# Fitting a Minibinder to a Phage-Like Protein from Streptobacillus moniliformis

The surface covered by the binder was mostly helical, with hydrophobic side chains set among charged ones and a tryptophan-bearing loop at one end. It belongs to a conserved phage C-terminal domain-containing protein from Streptobacillus moniliformis, and the sequence used may be one domain of it. The 89-residue minibinder met it through helices 1 and 3. All structures and binding outcomes here were computed, not measured.

Target: MDNKEIIQKIIDYLNEKTNKIFRAKTKATIGFINARLKDKYTLEDFYLVIDTKVEDWKNDRVMNKYLRPSTLFNPTNFENYLNEGLEKRKIEKEVEEIRKEFKKEGWEEW

Starting binder: QQRLRARRRQIRRAVLPLAESILSELRSAIRRHRGSASGRRLERMYDRLSRAADRVEQDEDASPEEQKENQEYLLDLILEAQRLIDASQ

The predicted pose of the binder on its target:
Amino acid sequence: MDNKEIIQKIIDYLNEKTNKIFRAKTKATIGFINARLKDKYTLEDFYLVIDTKVEDWKNDRVMNKYLRPSTLFNPTNFENYLNEGLEKRKIEKEVEEIRKEFKKEGWEEW
Amino acid sequence: QQRLRARRRQIRRAVLPLAESILSELRSAIRRHRGSASGRRLERMYDRLSRAADRVEQDEDASPEEQKENQEYLLDLILEAQRLIDASQ
């Protein structure tokens, strides 16, 4: 998959999750995404960053406007938001594993 | 039986350290937001989570159903606290 296709997928995902209309051809946007791809971040890393901050900001009257490429994909923010999302996913996985134990051995509902 | 009691003890050993990790993160977030509305929300979450963790720590002699209920509530608060910490950054 070439970088143009990857950029389009990332922007399509952002637009879908935020209900906004960002253009994949904007020079600044392409620059942010290409730089992160050169840093070896993956399409899945972009999806996690988007998911993480959409969860935090989509329904926040003040912060919703920062759901945009220049905020999410600059190098300092991208790294911080990715780590945020990875930690959240780790905690969610640990909670899920614990809850599975409740379903075994007679703690199952019903 | 003995297997069920051992399993319940093992689950408690997993839940309580996770709660302590989140309480530590809450303390750091509270310091960063001292004196603000965000800081007050974090303080209230800290108090709620701390009390829920104490209940789980002290419920070893409660019924299995009560222990499960207390731990499920603690797990819910852990996830809520993580969301609140993330929103504060």
């Amino acid at each position: 998959m070439d970088n143009k296709e990857i950029i389009q997928k990332i922007i399509d995902y952002l637009n879908e999750k935020t209900n906004k209309i960002f253009r994949a051809k904007t020079k600044a946007t392409i620059g942010f995404i290409n730089a992160r791809l050169k840093d070896k971040y993956t399409l899945e890393d972009f999806y996690l960053v988007i998911d993480t901050k959409v969860e935090d900001w989509k329904n926040d009257r003040v912060m919703n406007k920062y759901l945009r490429p220049s905020t999410l994909f600059n190098p300092t923010n991208f790294e911080n938001y990715l780590n945020e999302g990875l930690e959240k996913r780790k905690i969610e996985k640990e909670v899920e594993e614990i809850r599975k134990e409740f379903k075994k051995e007679g703690w199952e509902e019903w | 039986q003995q297997r069920l009691r051992a399993r319940r003890r093992q689950i408690r050993r997993a839940v309580l350290p996770l709660a302590e990790s989140i309480l530590s993160e809450l303390r750091s977030a509270i310091r960063r937001h001292r004196g603000s509305a965000s800081g007050r929300r974090l303080e209230r979450m800290y108090d709620r989570l701390s009390r829920a963790a104490d209940r789980v720590e002290q419920d070893e002699d409660a019924s299995p159903e009560e222990q499960k209920e207390n731990q499920e509530y603690l797990l819910d608060l852990i996830l809520e606290a993580q969301r609140l910490i993330d929103a504060s950054q």

Each mutant was built on the best design so far and compared with it. Substituted residues are always the binder's, and their contact partners the target's.

## 1. E72W, L79K

In helix 3, Glu72 formed a salt bridge with the target's Arg99 and touched Phe102, while Leu79 lay against Glu92 and Val95. The change was predicted to hurt binding badly. No reliable binding arrangement emerged, but losing the bridge or placing a charge beside Val95 may have been costly.

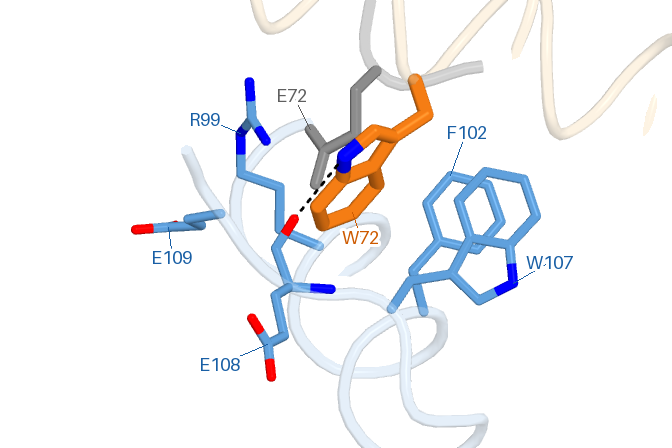
E72W near target Arg99, Phe102 and Trp107, with the old side chain gray, the new one orange and target residues blue. Here and below, any dashes link polar atoms that lie close in one sampled model; only those that persist from model to model count as bonds in the text.

## 2. L4E, V15L, L79M

In helix 1, Leu4 had no steady partner and Val15 touched the target's Ile98; Leu79 met Glu92 and Val95. These substitutions made predicted binding much weaker. The complex was again uncertain. Since positions 15 and 79 stayed hydrophobic, shape may have mattered.

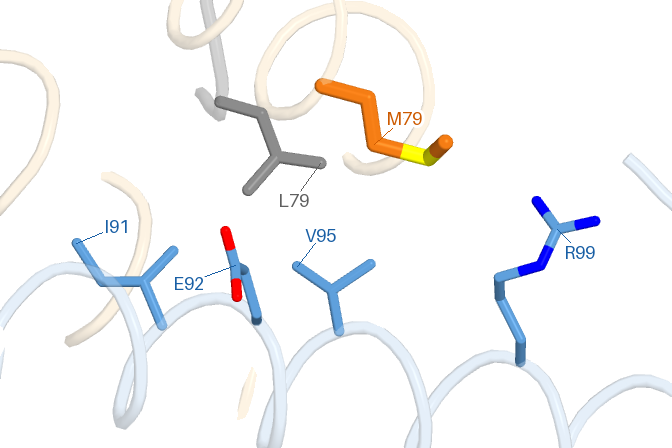
L79M near target Ile91, Glu92, Val95 and Arg99.

## 3. R8I, V15L, E72Y

Arg8 rested on the target's Trp107, Val15 on Ile98, and Glu72 paired with Arg99. Carrying these substitutions, the binder was severely impaired in modelled binding. It could not be placed with confidence, leaving the cause open.

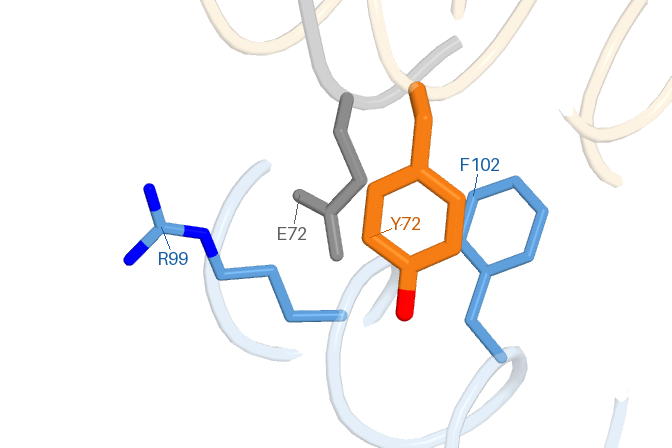
E72Y beside target Arg99 and Phe102.

## 4. R7K, E72D, L79R

Arg7 paired with the target's Glu101, Glu72 with Arg99, and Leu79 covered Val95. This mutant was expected to be a far weaker binder, and the starting design stayed. No dependable structure resulted, though arginine plausibly suited the hydrophobic Val95 poorly.

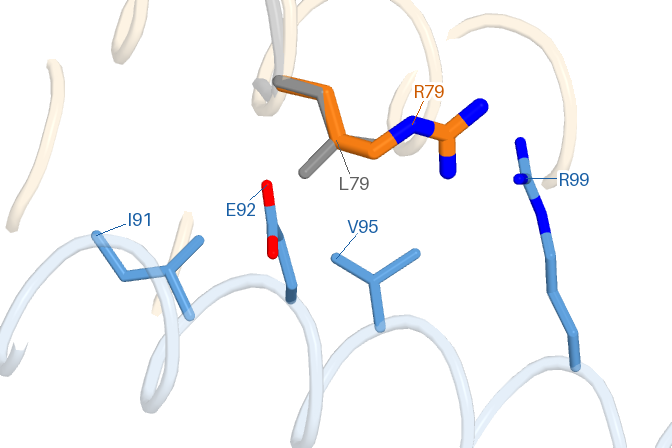
L79R, laid onto the earlier design's pose, near target Glu92, Val95 and Arg99.

## 5. A14K, K68Y, Q82I

Ala14 touched the target's Ile98, Lys68 lay on Phe102 and Trp107, and Gln82 met Ile91. The change helped predicted binding and was carried forward. The binder shifted: Lys14 kept Ile98 and formed a salt bridge with Glu101, Tyr68 rested on Trp107, and Ile82 contacted Lys88 and Ile91. Charge pairing, aromatic contact and hydrophobic packing could each have contributed.

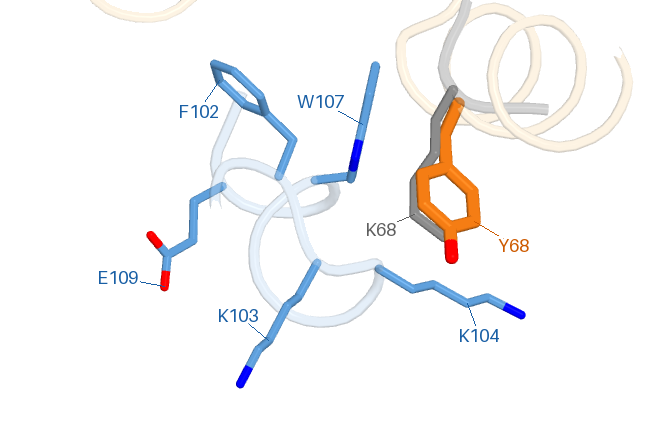
K68Y near target Phe102 and Trp107.

## 6. Y68W, E72D, I78M

Tyr68 lay on the target's Trp107, Glu72 paired with Arg99, and Ile78 only grazed Ile91 and Val95. The substitutions made computed binding much weaker. Trp68 spread across Phe102, Gly106, Trp107 and Trp110, Asp72 paired with Lys103 instead, and Met78 reached Val95. The binder moved, perhaps to accommodate the larger ring, and the added contacts did not compensate.

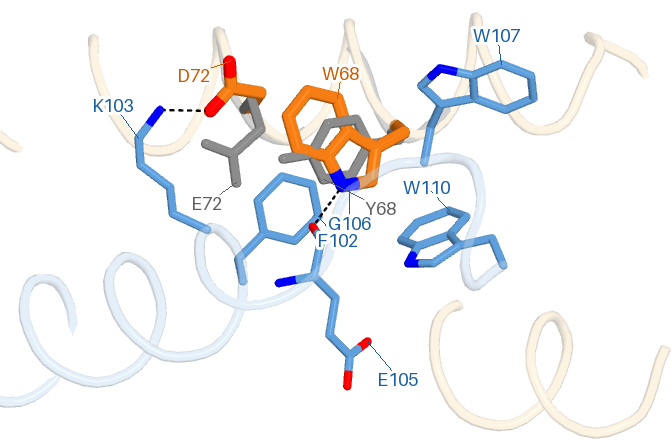
Y68W and E72D near target Phe102, Lys103 and Trp107, with the old binder laid onto the new pose.

## 7. E65R, E72S

Glu65, in helix 3, had no steady partner, and Glu72 paired with the target's Arg99. With these substitutions, the binder was impaired in predicted binding. Arg65 found no partner, while Ser72 hydrogen-bonded to Arg99. Giving up the charge pair may have cost something here.

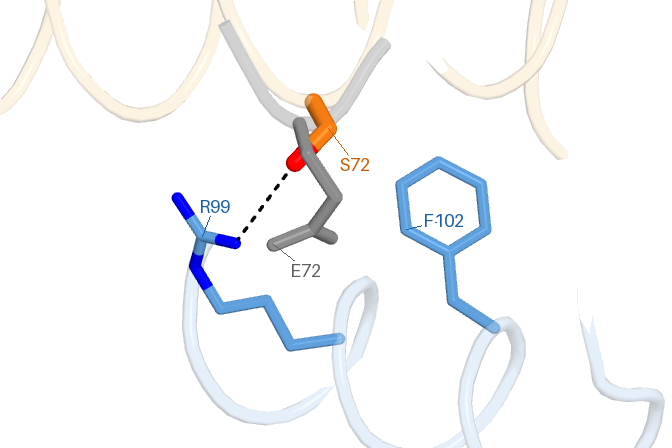
E72S beside target Arg99 and Phe102.

## 8. S21R, E72S, D86T

Ser21, in helix 1, lacked a steady contact, Glu72 paired with the target's Arg99, and Asp86, late in helix 3, sat near Asp56 and Glu84. This mutant was expected to be a stronger binder and became the best design so far. Arg21 paired with Glu87, though close to the like-charged Lys90, and Ser72 made a backbone hydrogen bond with Arg99. Thr86 hydrogen-bonded to Asp56 and made a backbone hydrogen bond with Lys53. Relief of acid–acid repulsion was a plausible benefit; E72S, shared with mutant 7, was unlikely to explain the gain alone.

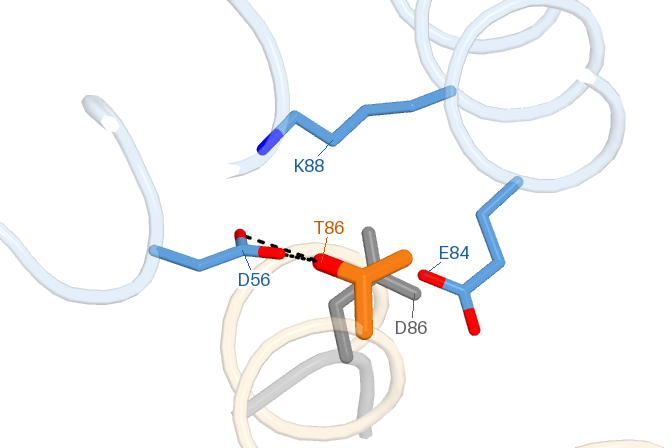
D86T near target Asp56, Glu84 and Lys88.

## 9. R7E, I11V, R21S

Arg7 paired with the target's Glu105, Ile11 touched Glu101 and Phe102, and Arg21 paired with Glu87. The change was about neutral for predicted binding and was not kept. Val11 preserved its contacts, Glu7 sat against the like-charged Glu105, and Ser21 lost its partner. Neither salt bridge seemed essential.

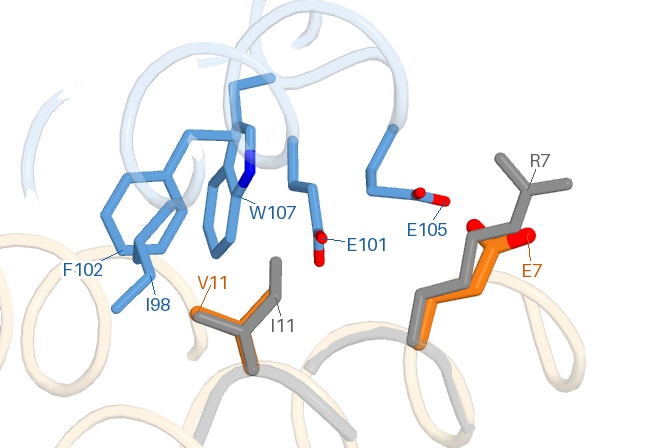
I11V and R7E near target Glu101, Phe102 and Glu105.

## 10. K14E, D76S, A87V

Lys14 lay on the target's Ile98, Asp76 paired with Arg99, and Ala87 touched Asp56 and made a backbone hydrogen bond with Trp57. The substitutions made modelled binding far weaker. Glu14 brought negative charge near Glu101, Ser76 offered Arg99 only a hydrogen bond, and Val87 lost the bond with Trp57. Any of these could have contributed.

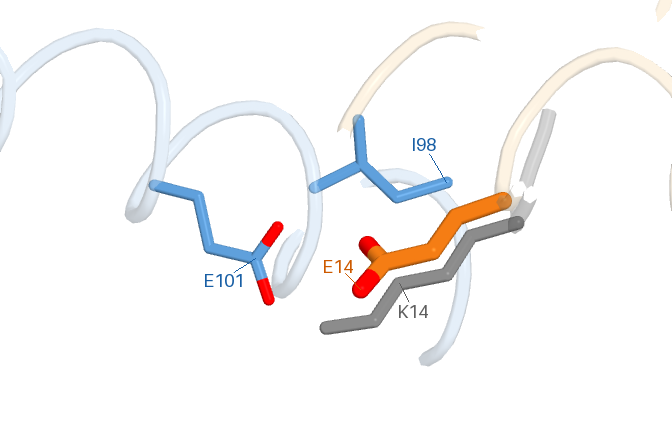
K14E beside target Ile98 and Glu101.

## 11. R7K, I11L, T86R

Arg7 paired with the target's Glu105, Ile11 met Glu101 and Phe102, and Thr86 bonded with Lys53 and Asp56. Carrying these substitutions, the binder was greatly impaired in predicted binding. Lys7 paired with Glu101 and Leu11 also reached Trp107. Arg86 lost the threonine's hydrogen bonds and pressed against the positive Lys88, a likely liability.

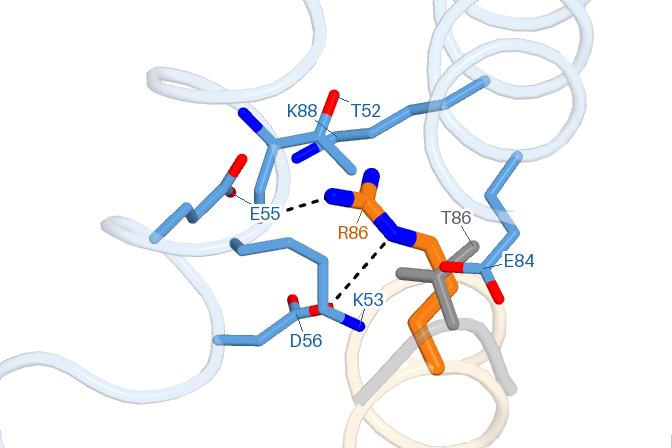
T86R near target Lys53, Asp56 and Lys88.

## 12. R83S, Q89N

Arg83, in helix 3, brushed the target's Asp56, Lys88 and Glu92, while the terminal Gln89 touched Glu84. This mutant was expected to be a stronger binder and was carried forward. Ser83 hydrogen-bonded to Lys88, and Asn89 to Glu84. Shorter, neutral polar groups apparently suited this charged patch, perhaps partly by removing a positive charge near Lys88.

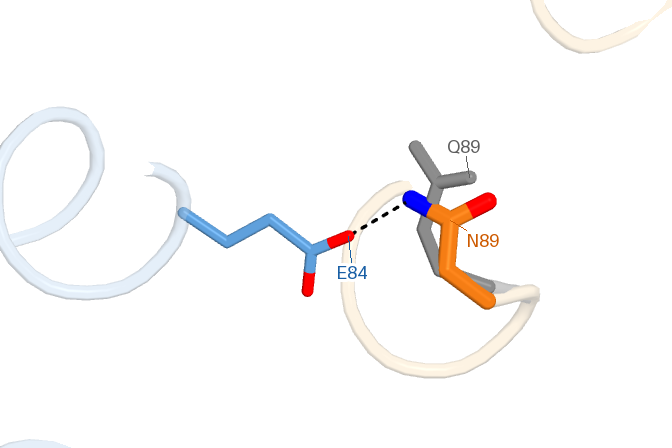
Q89N beside target Glu84.

## 13. R7Q, S63P, E65R

Arg7 bridged to the target's Glu101 and Glu105, close to Lys104; Ser63, in a loop, and Glu65 had no steady partners. The change was roughly neutral for computed binding and was set aside. Gln7 still touched Glu105, Pro63 remained without a partner, and Arg65 reached Trp110. Again, positive charge at position 7 looked dispensable.

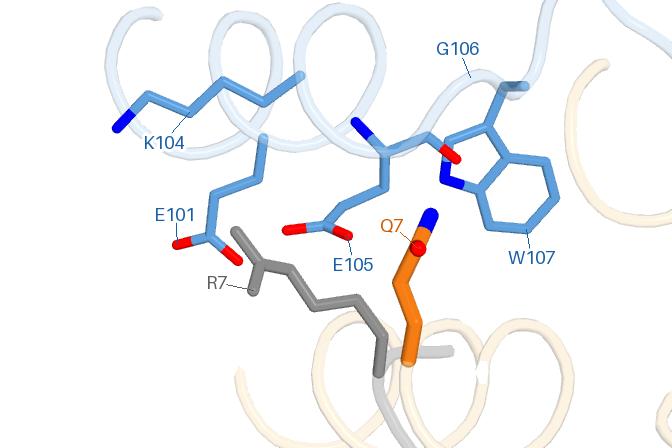
R7Q near target Glu101, Lys104 and Glu105.

## 14. E25V, Y68F, T86F

Glu25, in helix 1, sat near the target's Glu87, Tyr68 lay on Phe102 and Trp107, and Thr86 bonded with Lys53 and Asp56. The substitutions made predicted binding much weaker. Val25 had no steady contact, and Phe68 kept the aromatic partners and added Glu108. Phe86 lost the Asp56 bond and lay among Glu84, Glu87 and Lys88, probably poor surroundings for a nonpolar ring.

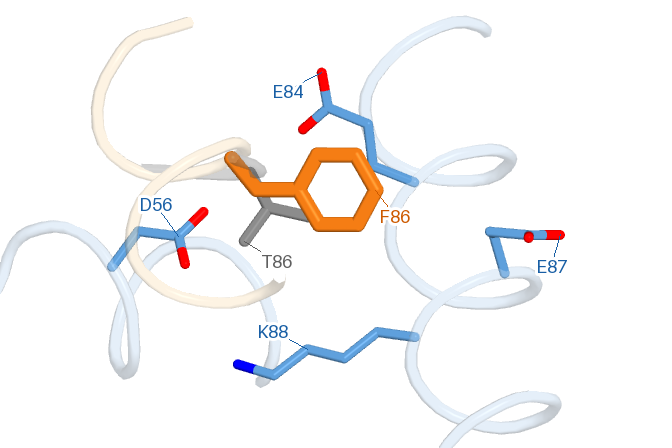
T86F near target Asp56, Glu84, Glu87 and Lys88.

## 15. R7Q, E25L

Arg7 paired with the target's Glu101 and Glu105, and Glu25 lay near Glu87. Carrying both substitutions, the binder was heavily impaired in modelled binding. It sat differently, with Gln7 on Trp110 and Leu25 on Ile91 and Glu94. R7Q had been tolerated in mutant 13, so the rearrangement may have reflected this combination.

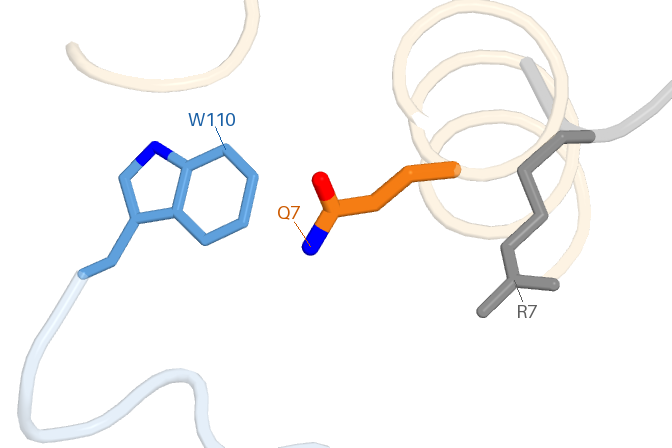
R7Q beside target Trp110, with the old binder laid onto the new pose.

## 16. R7Q, M45I, E65R

Arg7 paired with the target's Glu101 and Glu105, while Met45, in helix 2, and Glu65 lacked steady partners. This mutant was expected to bind about as well as the best design so far, which stayed. Gln7 hydrogen-bonded to Glu105, Ile45 found no partner, and Arg65 touched Trp110 and bonded to its backbone. These contacts may have offset the lost bridges.

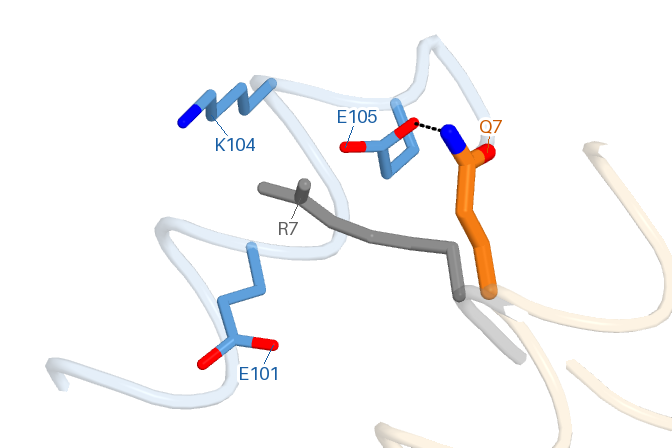
R7Q near target Glu101, Lys104 and Glu105.

## 17. E25L, S50A, E65R

Glu25 lay near the target's Glu87; Ser50, in helix 2, and Glu65 had no steady contacts. The change was about neutral for predicted binding and was not kept. Leu25 skimmed Glu87 and Ile91, Ala50 had no partner, and Arg65 touched Trp110. E25L alone therefore seemed not to explain mutant 15.

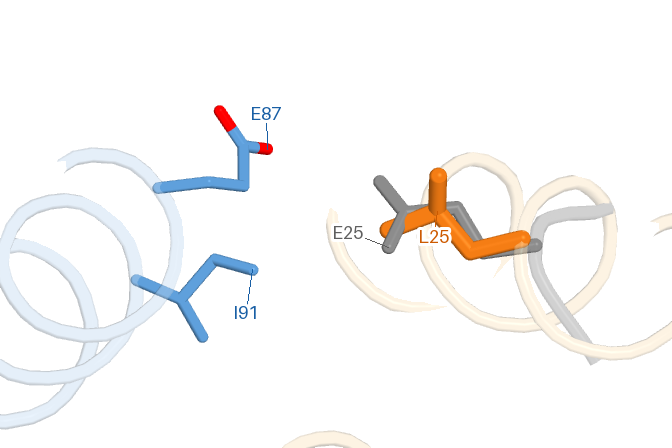
E25L beside target Glu87 and Ile91.

## What this target wants from a binder

The best design overall was mutant 12, carrying A14K, S21R, K68Y, E72S, Q82I, R83S, D86T and Q89N. It was predicted to bind far better than the starting design, with a confidently modelled interface.

Final binder: QQRLRARRRQIRRKVLPLAERILSELRSAIRRHRGSASGRRLERMYDRLSRAADRVEQDEDASPEEQYENQSYLLDLILEAISLITASN

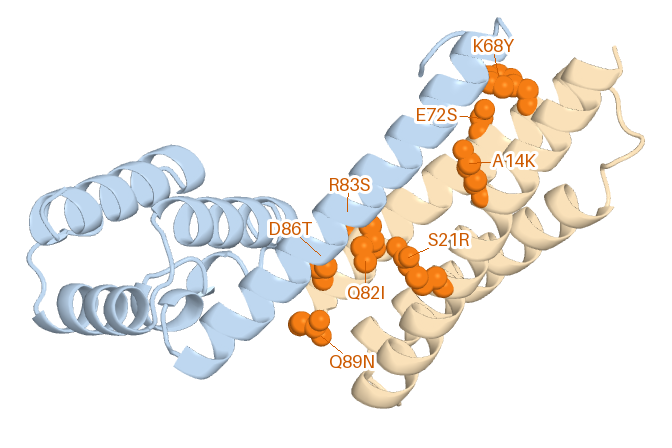
The final complex, with the target pale blue, the binder pale orange and side chains that differ from the start as orange spheres.

The predictions favored hydrophobic coverage of the target's Ile91, Val95, Ile98 and Phe102, supplied by binder Ile11, Val15, Ile22, Leu75 and Leu79. They also favored binder Tyr68 against target Phe102 and Trp107, Lys14 against Ile98, Ile82 against Lys88, and an acid at 76 facing Arg99. At the charged patch of target Lys53, Asp56, Glu84 and Lys88, they preferred small, neutral hydrogen bonders at binder positions 83, 86 and 89. Binder position 7 was comparatively permissive.

Because substitutions came in groups, the warnings are inferences. The predictions argued against replacing binder Val15 or Leu79, an acid at 14, an aromatic ring at 72, and a bulky or charged side chain at 86.